# Side-chain substitutions in a nanobody against a Bacteroidales protein

The target is a dinitrogenase iron-molybdenum cofactor biosynthesis domain-containing protein from Bacteroidales.

Target sequence: MYRIAIASSNGENVDLHFAQAASFLIYEITKDGVDFIDDRPVVLPEKEHVHNEENMDAVIELLNDCVAVFVLKIGMRSSRQLYARGLKSFEVSYPLHHIFRTLVDNLQRGKIKVL

Starting nanobody, numbered sequentially along the chain: QVQLVESGGGSVQAGGSLRLSCAASGKTDSISRMGWFRQAPGKEREGVAALLTLFNQPYYADSVKGRFTVSLDNAKNTVYLQMNSLKPEDTALYYCAAHLSAYSFDQLSDAVDYWGQGTQVTVSA

Here is the predicted structure of the unmutated complex.
């Protein structure tokens, strides 16, 4: 099993840019299905409205139990910084249920690469 | 630690078809996106098509949409590029590419982690 973070305003679609997401929805993926874990707000310095390089440590700490983040858009530099710290980023616009089915099916099929 | 081997290049007259193959070996479970780039003489290398492997989601350059199809055989770790309705301007050296990051297609050149050696496609008028 593993955890993922999703940038979603409504819990149904990936619809938020990484830099503009005020929070991330956390889900745990198992062979039996998907469990909602929590909604983790991003706490930024008061003068900043978006994520940047100086804020990347805070986001990585916030998502330190996750292996992947699903967002509508992410800059290449941010994506590479996340990857270097063990967090894969996926730029997608799918409904969450499509993501969940794909990931659960991969676990049920015993695939080595689940992400 | 990923090796990419292209095949299927060749010469064809305009309007013809070719199918390129790229077999991946090594630590292929680390690959998030596979795709194709091309470079014509005197031009910069450009992205042609890519596939987000987790979701089997294709992306295409505007110049090839509707003519080219990228697909993946997961059992063989092989990505294909079916090229139909070929034009002389499609003449180029075609490279297979693999990405560890699932970044957007329009920035693939900066995110490419492994390249193949290339296969020549020549389209005569």
């Amino acid at each position: 099993m593993y955890r993922i973070a999703i940038a979603s305003s409504n819990g149904e679609n990936v619809d938020l840019h990484f830099a503009q997401a005020a929070s991330f929805l956390i889900y745990e993926i198992t062979k039996d299905g998907v469990d909602f874990i929590d909604d983790r707000p991003v706490v930024l310095p008061e003068k900043e409205h978006v994520h940047n390089e100086e804020n990347m440590d805070a986001v990585i700490e916030l998502l330190n139990d996750c292996v992947a983040v699903f967002v509508l858009k992410i800059g290449m530099r941010s994506s590479r910084q996340l990857y270097a710290r063990g967090l894969k980023s996926f730029e997608v616009s799918y409904p969450l249920h499509h993501i969940f089915r794909t990931l659960v099916d991969n676990l049920q099929r015993g695939k080595i690469k689940v992400l | 630690q990923v090796q990419l081997v292209e095949s299927g290049g060749g010469s064809v007259q305009a309007g013809g078809s070719l199918r390129l193959s790229c077999a991946a070996s090594g630590k292929t479970d680390s690959i998030s996106r596979m795709g194709w780039f091309r470079q014509a003489p005197g031009k910069e290398r450009e992205g042609v098509a890519a596939l987000l492997t987790l979701f089997n989601q294709p992306y295409y350059a505007d110049s090839v949409k509707g003519r080219f199809t990228v697909s993946l055989d997961n059992a063989k770790n092989t990505v294909y590029l079916q090229m139909n309705s070929l034009k002389p301007e499609d003449t180029a050296l075609y490279y297979c590419a693999a990405h560890l990051s699932a970044y957007s297609f329009d920035q693939l050149s900066d995110a490419v982690d492994y390249w193949g050696q290339g296969t020549q496609v020549t389209v005569s008028a």

All structures and changes in binding described here are computed predictions, not measurements.

## Positions in the three CDR loops

The first mutant, carrying S30Y in CDR1 and D110Q in CDR3, is predicted to be a weaker binder than the starting design. Neither nanobody can be placed reliably on the target, so no contact explains the difference. The starting design remains the incumbent, the best design so far and the basis for the next mutant.

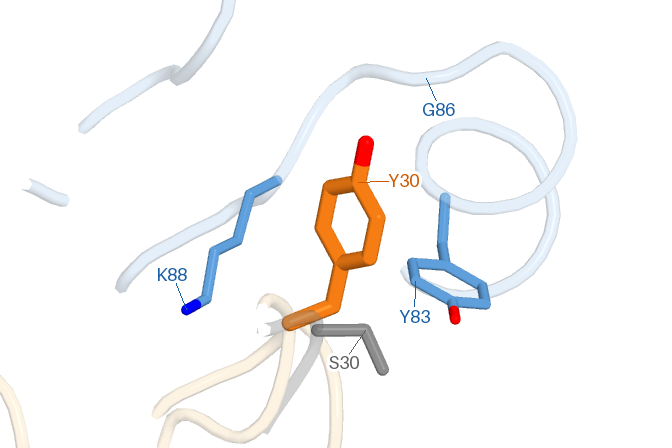
Binder S30Y near target Y83, G86 and K88, with the old binder laid onto the new pose, the old side chain gray, the new one orange and target residues blue. The close-ups each come from a single predicted structure, whose polar contacts are dashed; the text counts only contacts that most of the models share.

Judged against the incumbent, S32D in CDR1 with F55W in CDR2 confers diminished predicted binding. The pair adds a negative charge and enlarges an aromatic ring, but the docking remains uncertain, and neither effect can be traced.

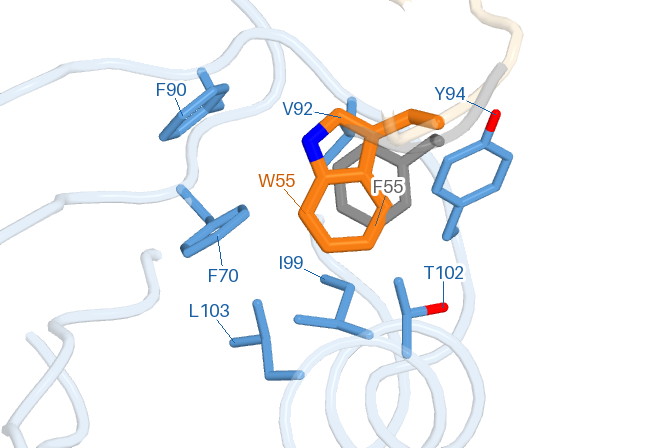
Binder F55W with target F70, F90, Y94, I99 and T102.

Incorporating A102R and S104K into CDR3 is expected to reduce affinity. Two small residues become long and positively charged, again without yielding a dependable model of the complex.

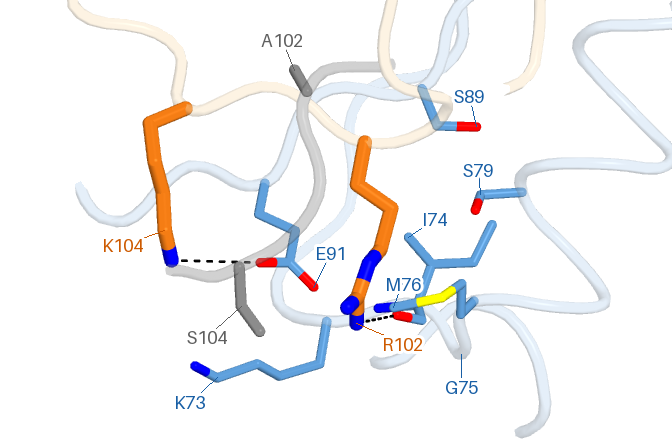
Binder A102R and S104K with target K73, M76, S79, S89 and E91.

Consider S30D alone, which tends to improve predicted binding. The nanobody now adopts a defined pose, with D30 grazing target Y83, K88 and K113. A carboxylate plausibly suits these two lysines better than serine or tyrosine does, although no salt bridge appears. This mutant becomes the incumbent.

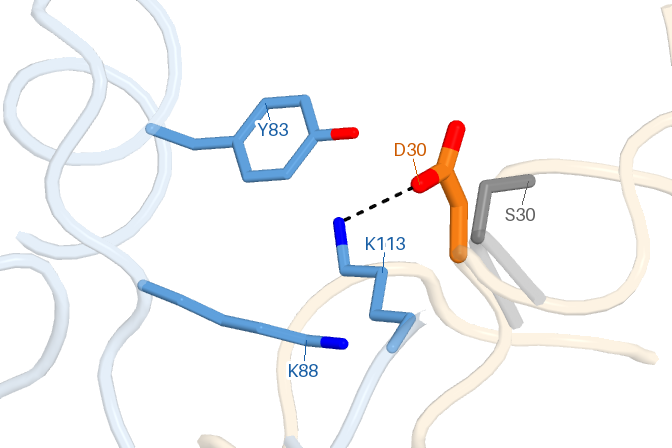
Binder S30D with target Y83, K88 and K113.

## CDR3 and the neighboring CDR2

The mutant with A102K and D113S, both in CDR3, is predicted to be a far weaker binder than the incumbent. Binder A102 forms backbone-to-backbone hydrogen bonds with target S89 and E91 and rests against F90, while binder D113 makes a salt bridge with target R80. The mutant has no reliable pose. So close an approach to the target strand may leave little room for lysine, or for the earlier arginine, but the loss of the aspartate could also contribute.

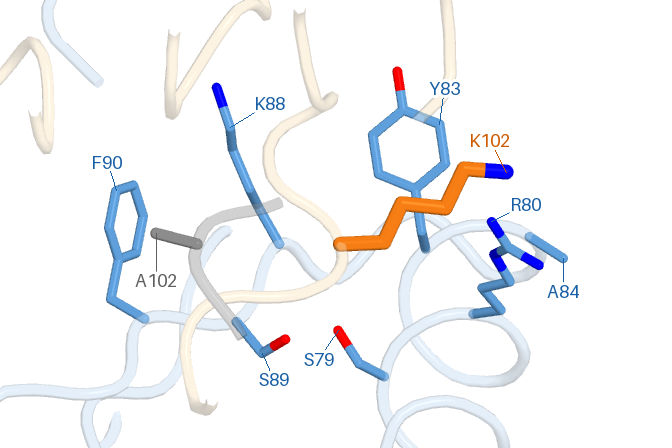
Binder A102K with target Y83, S89 and F90, the mutant laid onto the earlier design's pose.

Relative to the incumbent, T53I in CDR2 with S101N in CDR3 confers greatly improved predicted binding. Binder S101 only brushes the target. N101 hydrogen-bonds to target S79 and the backbone of S89, and packs against Y83 and S89. Its amide apparently reaches partners that the shorter hydroxyl cannot. Position 53 has no persistent contact before or after, and binder A111 loses its packing on target M76. The contacts point to N101, but the substitutions are not tested apart, and both are carried forward.

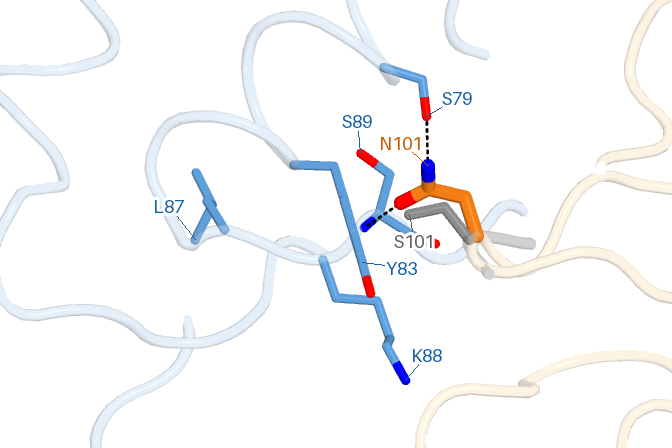
Binder S101N with target S79, Y83 and S89.

Introducing L54A in CDR2 and Q107H in CDR3 is expected to reduce affinity sharply. Binder L54 lies against target F90, T102, L103 and V114, a largely hydrophobic patch, whereas Q107 just grazes target K73 and E91. The mutant no longer docks convincingly. Alanine probably leaves the patch unfilled, although the histidine may share responsibility.

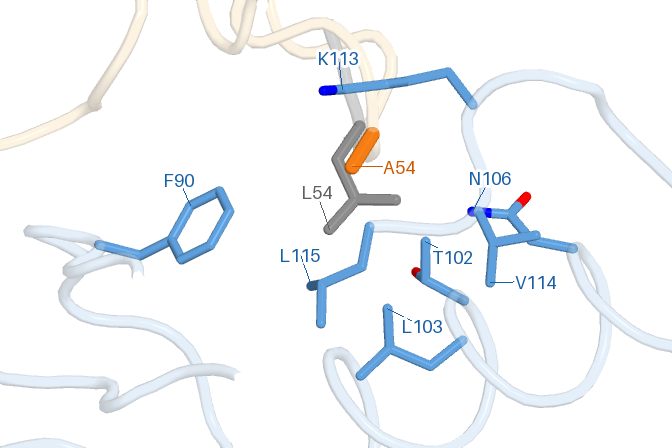
Binder L54A with target F90, T102, L103 and V114.

Consider F55M in CDR2 with D106Y in CDR3, a pair that greatly worsens predicted binding. Binder F55 packs against target F70, Y94, I99 and T102. Methionine keeps Y94 and T102 and adds H98, but gives up F70 and I99. Position 106 makes no lasting contact in either form. Binder S104 also loses a hydrogen bond to target E91, while binder I53 and L54 gain contacts with target V114 and F70, respectively. Phenylalanine may fit this site better than either flexible methionine or bulkier tryptophan, though neither replacement is tested alone.

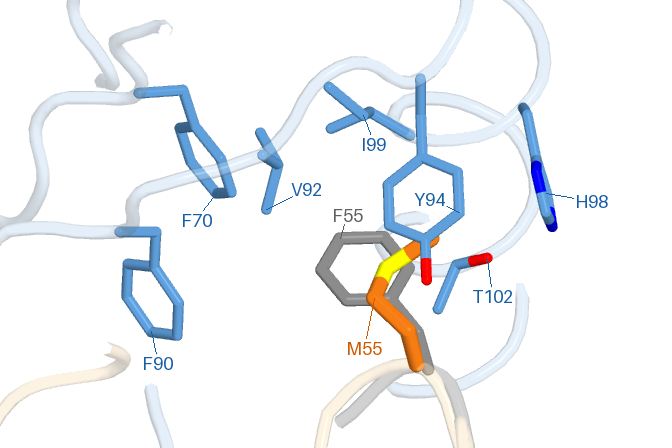
Binder F55M with target F70, Y94, H98, I99 and T102.

The mutant with Q107K and A111G, both in CDR3, is predicted to be a stronger binder than the incumbent. Where glutamine makes only glancing contact, K107 packs against target E91, forms a salt bridge with it and hydrogen-bonds to the backbone of target I74. A long, positive side chain seems well matched to this carboxylate and nearby backbone. Position 111 skims target M76 and R80 as either alanine or glycine, and binder I53 and N74 gain packing on target I112. The pair is retained, with the individual contributions unresolved.

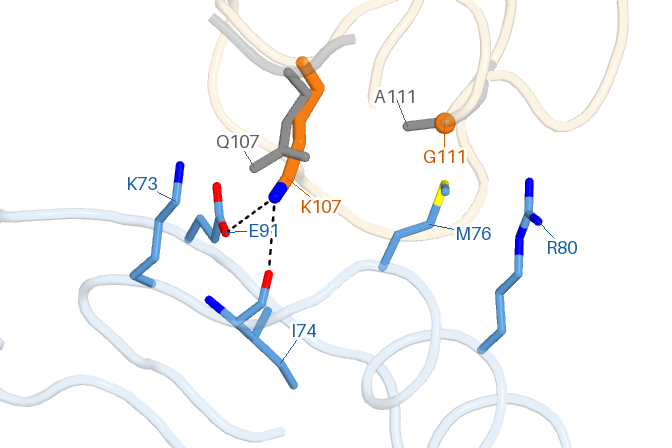
Binder Q107K and A111G with target K73, I74, M76, R80 and E91.

## CDR2 and the polar contacts on either side

Judged against the new incumbent, I53Y with L54R in CDR2 confers greatly diminished predicted binding. Binder I53 now rests on target I112 and V114, and L54 on target F90, T102, L103, N106 and V114. With tyrosine and arginine in their place, the pose becomes uncertain. Added bulk and added charge could each disturb this mostly nonpolar contact.

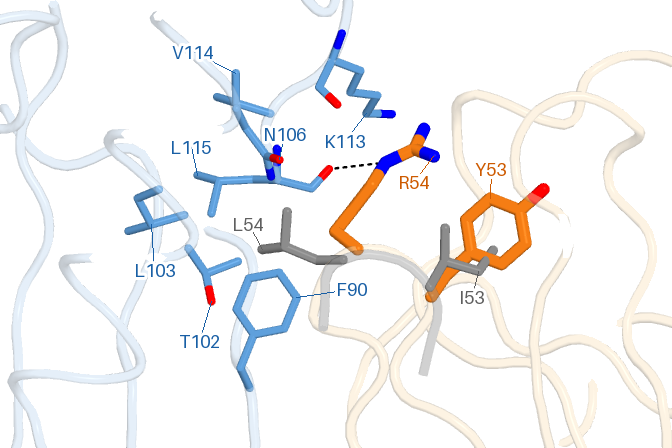
Binder I53Y and L54R with target F90, T102, L103, N106 and V114.

Incorporating D30A in CDR1 and S104D in CDR3 is expected to reduce affinity. Alanine preserves the backbone hydrogen bond from position 30 to target K88 but loses the one D30 now makes to target Y83. Binder D104 keeps its backbone bond to target E91 and gains a salt bridge with target K73, yet replaces serine's other hydrogen bond to E91 with a close approach of like charges. Binder N101 gains a bond to target S89, but the bonds from binder K107 to target I74 and from binder D110 to target R80 disappear. The neutral serine probably suits a site flanked by both charges better than aspartate or the earlier lysine.

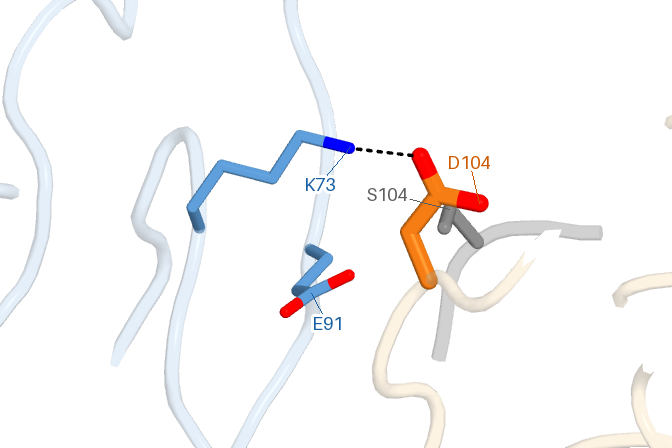
Binder S104D with target K73 and E91.

Consider L54R on its own, which greatly worsens predicted binding. The leucine's packing around target F90, L103 and V114 gives way to an unreliable pose. Arginine is therefore sufficient for a large loss without I53Y, probably because the patch needs a nonpolar filling and offers no compensating charge.

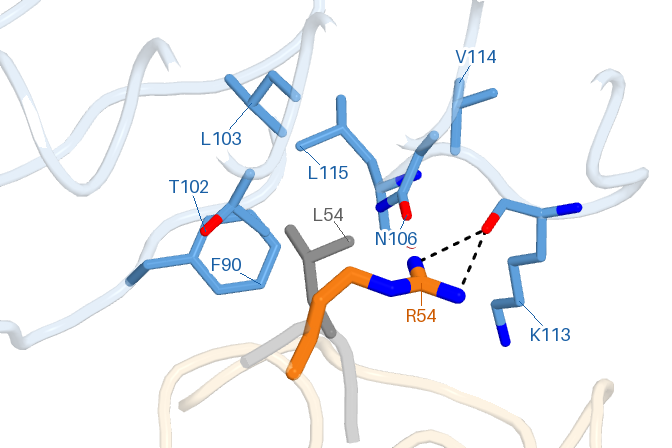
Binder L54R with target F90, T102, L103, N106 and V114.

The mutant with N101L and D113E, both in CDR3, is predicted to be a far weaker binder than the incumbent. Leucine resembles asparagine in size but has no amide, and L101 keeps the packing on target Y83 while losing the contacts with S79 and S89. Binder D113, by now only grazing target R80, becomes a glutamate with no stable contact. Hydrogen bonds from binder A102, Y103 and D110 to target S89, S79 and R80, respectively, also vanish, while binder Q57 gains one to target Y94. These losses suggest that the asparagine helps seat the whole loop.

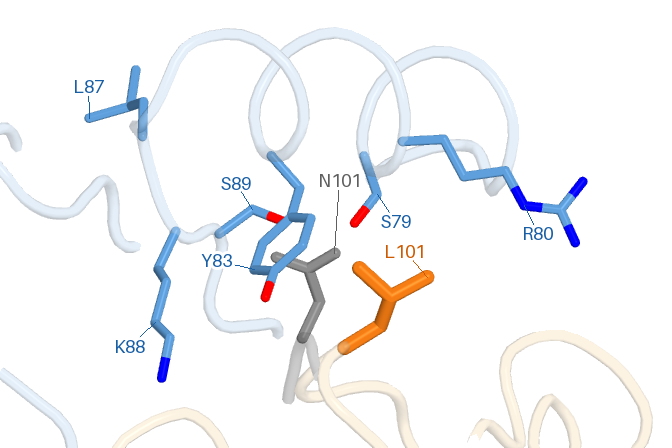
Binder N101L with target S79, Y83 and S89.

Against the incumbent, L54Q in CDR2 with K107Y in CDR3 confers greatly diminished predicted binding. The mutant puts a polar amide in place of the leucine on the target's hydrophobic patch and removes the charge that pairs with target E91. No dependable pose remains. Either change could be responsible, but the result agrees with those for alanine and arginine at position 54.

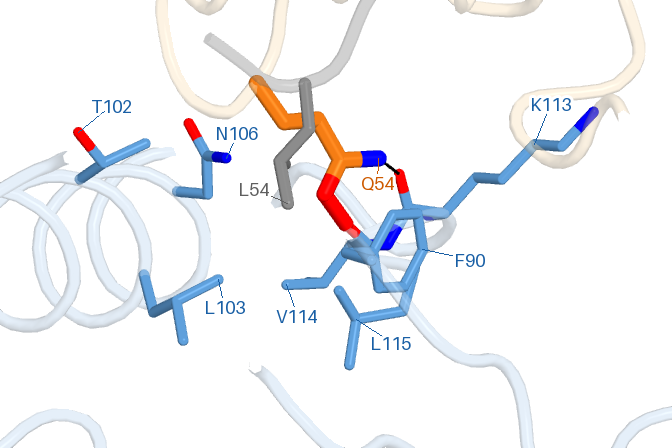
Binder L54Q with target F90, T102, L103, N106 and V114.

## CDR1 and CDR3 near target K88

Incorporating D29F and R33M into CDR1 is expected to boost affinity. Binder D29 packs against target K113, whereas F29 only brushes target K88, K113 and V114. Position 33 makes no persistent contact as either residue. Binder N74 also loses its packing on target I112, and binder N101 its hydrogen bond to target S79. The contacts do not explain the gain, but both substitutions enter the incumbent.

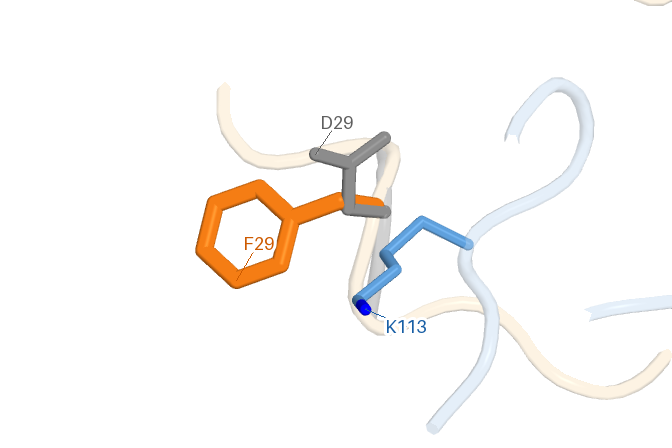
Binder D29F with target K113.

Consider F29Y in CDR1 with N101Y in CDR3, a pair that tends to worsen predicted binding. Binder Y29 packs against target K113, a firmer contact than phenylalanine makes. Binder Y101 lies on target S79, R80 and Y83 but abandons S89 and its backbone hydrogen bond, and binder Y103 loses its bond to target S79. As with leucine at position 101, packing seems a poor replacement for the asparagine's hydrogen bond, although F29Y may also contribute.

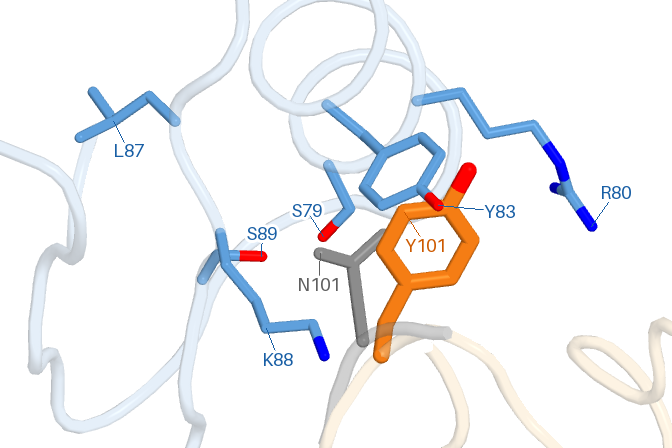
Binder N101Y with target S79, R80, Y83 and S89.

## The assembled interface

The best design overall carries D29F, S30D, R33M, T53I, S101N, Q107K and A111G. It is predicted to bind far better than the starting nanobody, and its interface is modelled with confidence.

Final sequence: QVQLVESGGGSVQAGGSLRLSCAASGKTFDISMMGWFRQAPGKEREGVAALLILFNQPYYADSVKGRFTVSLDNAKNTVYLQMNSLKPEDTALYYCAAHLNAYSFDKLSDGVDYWGQGTQVTVSA

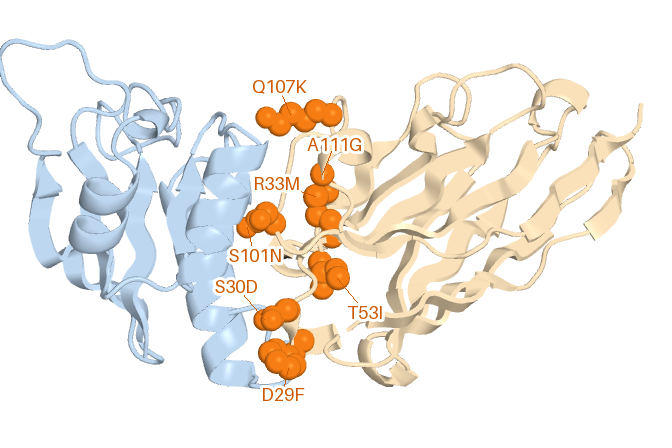
The final complex, with the target pale blue, the binder pale orange and the side chains that differ from the start shown as orange spheres.

The predictions favor nonpolar CDR2 residues on the target's hydrophobic face. Binder L54 covers target F90, T102, L103, N106, V114 and L115, and F55 covers target F70, Y94, H98, I99 and T102. Binder L52 and I53 flank them, on target F90 and V114. Arginine at position 54 is the clearest thing to avoid. Alanine or glutamine there, and methionine or tryptophan at 55, also fare poorly, though only in paired substitutions.

Along the target strand from S89 to E91, the predictions favor compact CDR3 residues that preserve hydrogen bonding: asparagine at 101, alanine at 102 and serine at 104. Lysine at 107 complements target E91. Binder L100 and Y103 pack against the adjacent target helix, where the backbone of binder D110 also bonds to target R80. In CDR1, aspartate is favored at 30, bonding to target Y83 and K88, while S32 also bonds to K88. Mutants with leucine or tyrosine at 101, a charge at 102 or 104, or an aromatic ring at 107 are all predicted to bind less well, although each also carries a second substitution.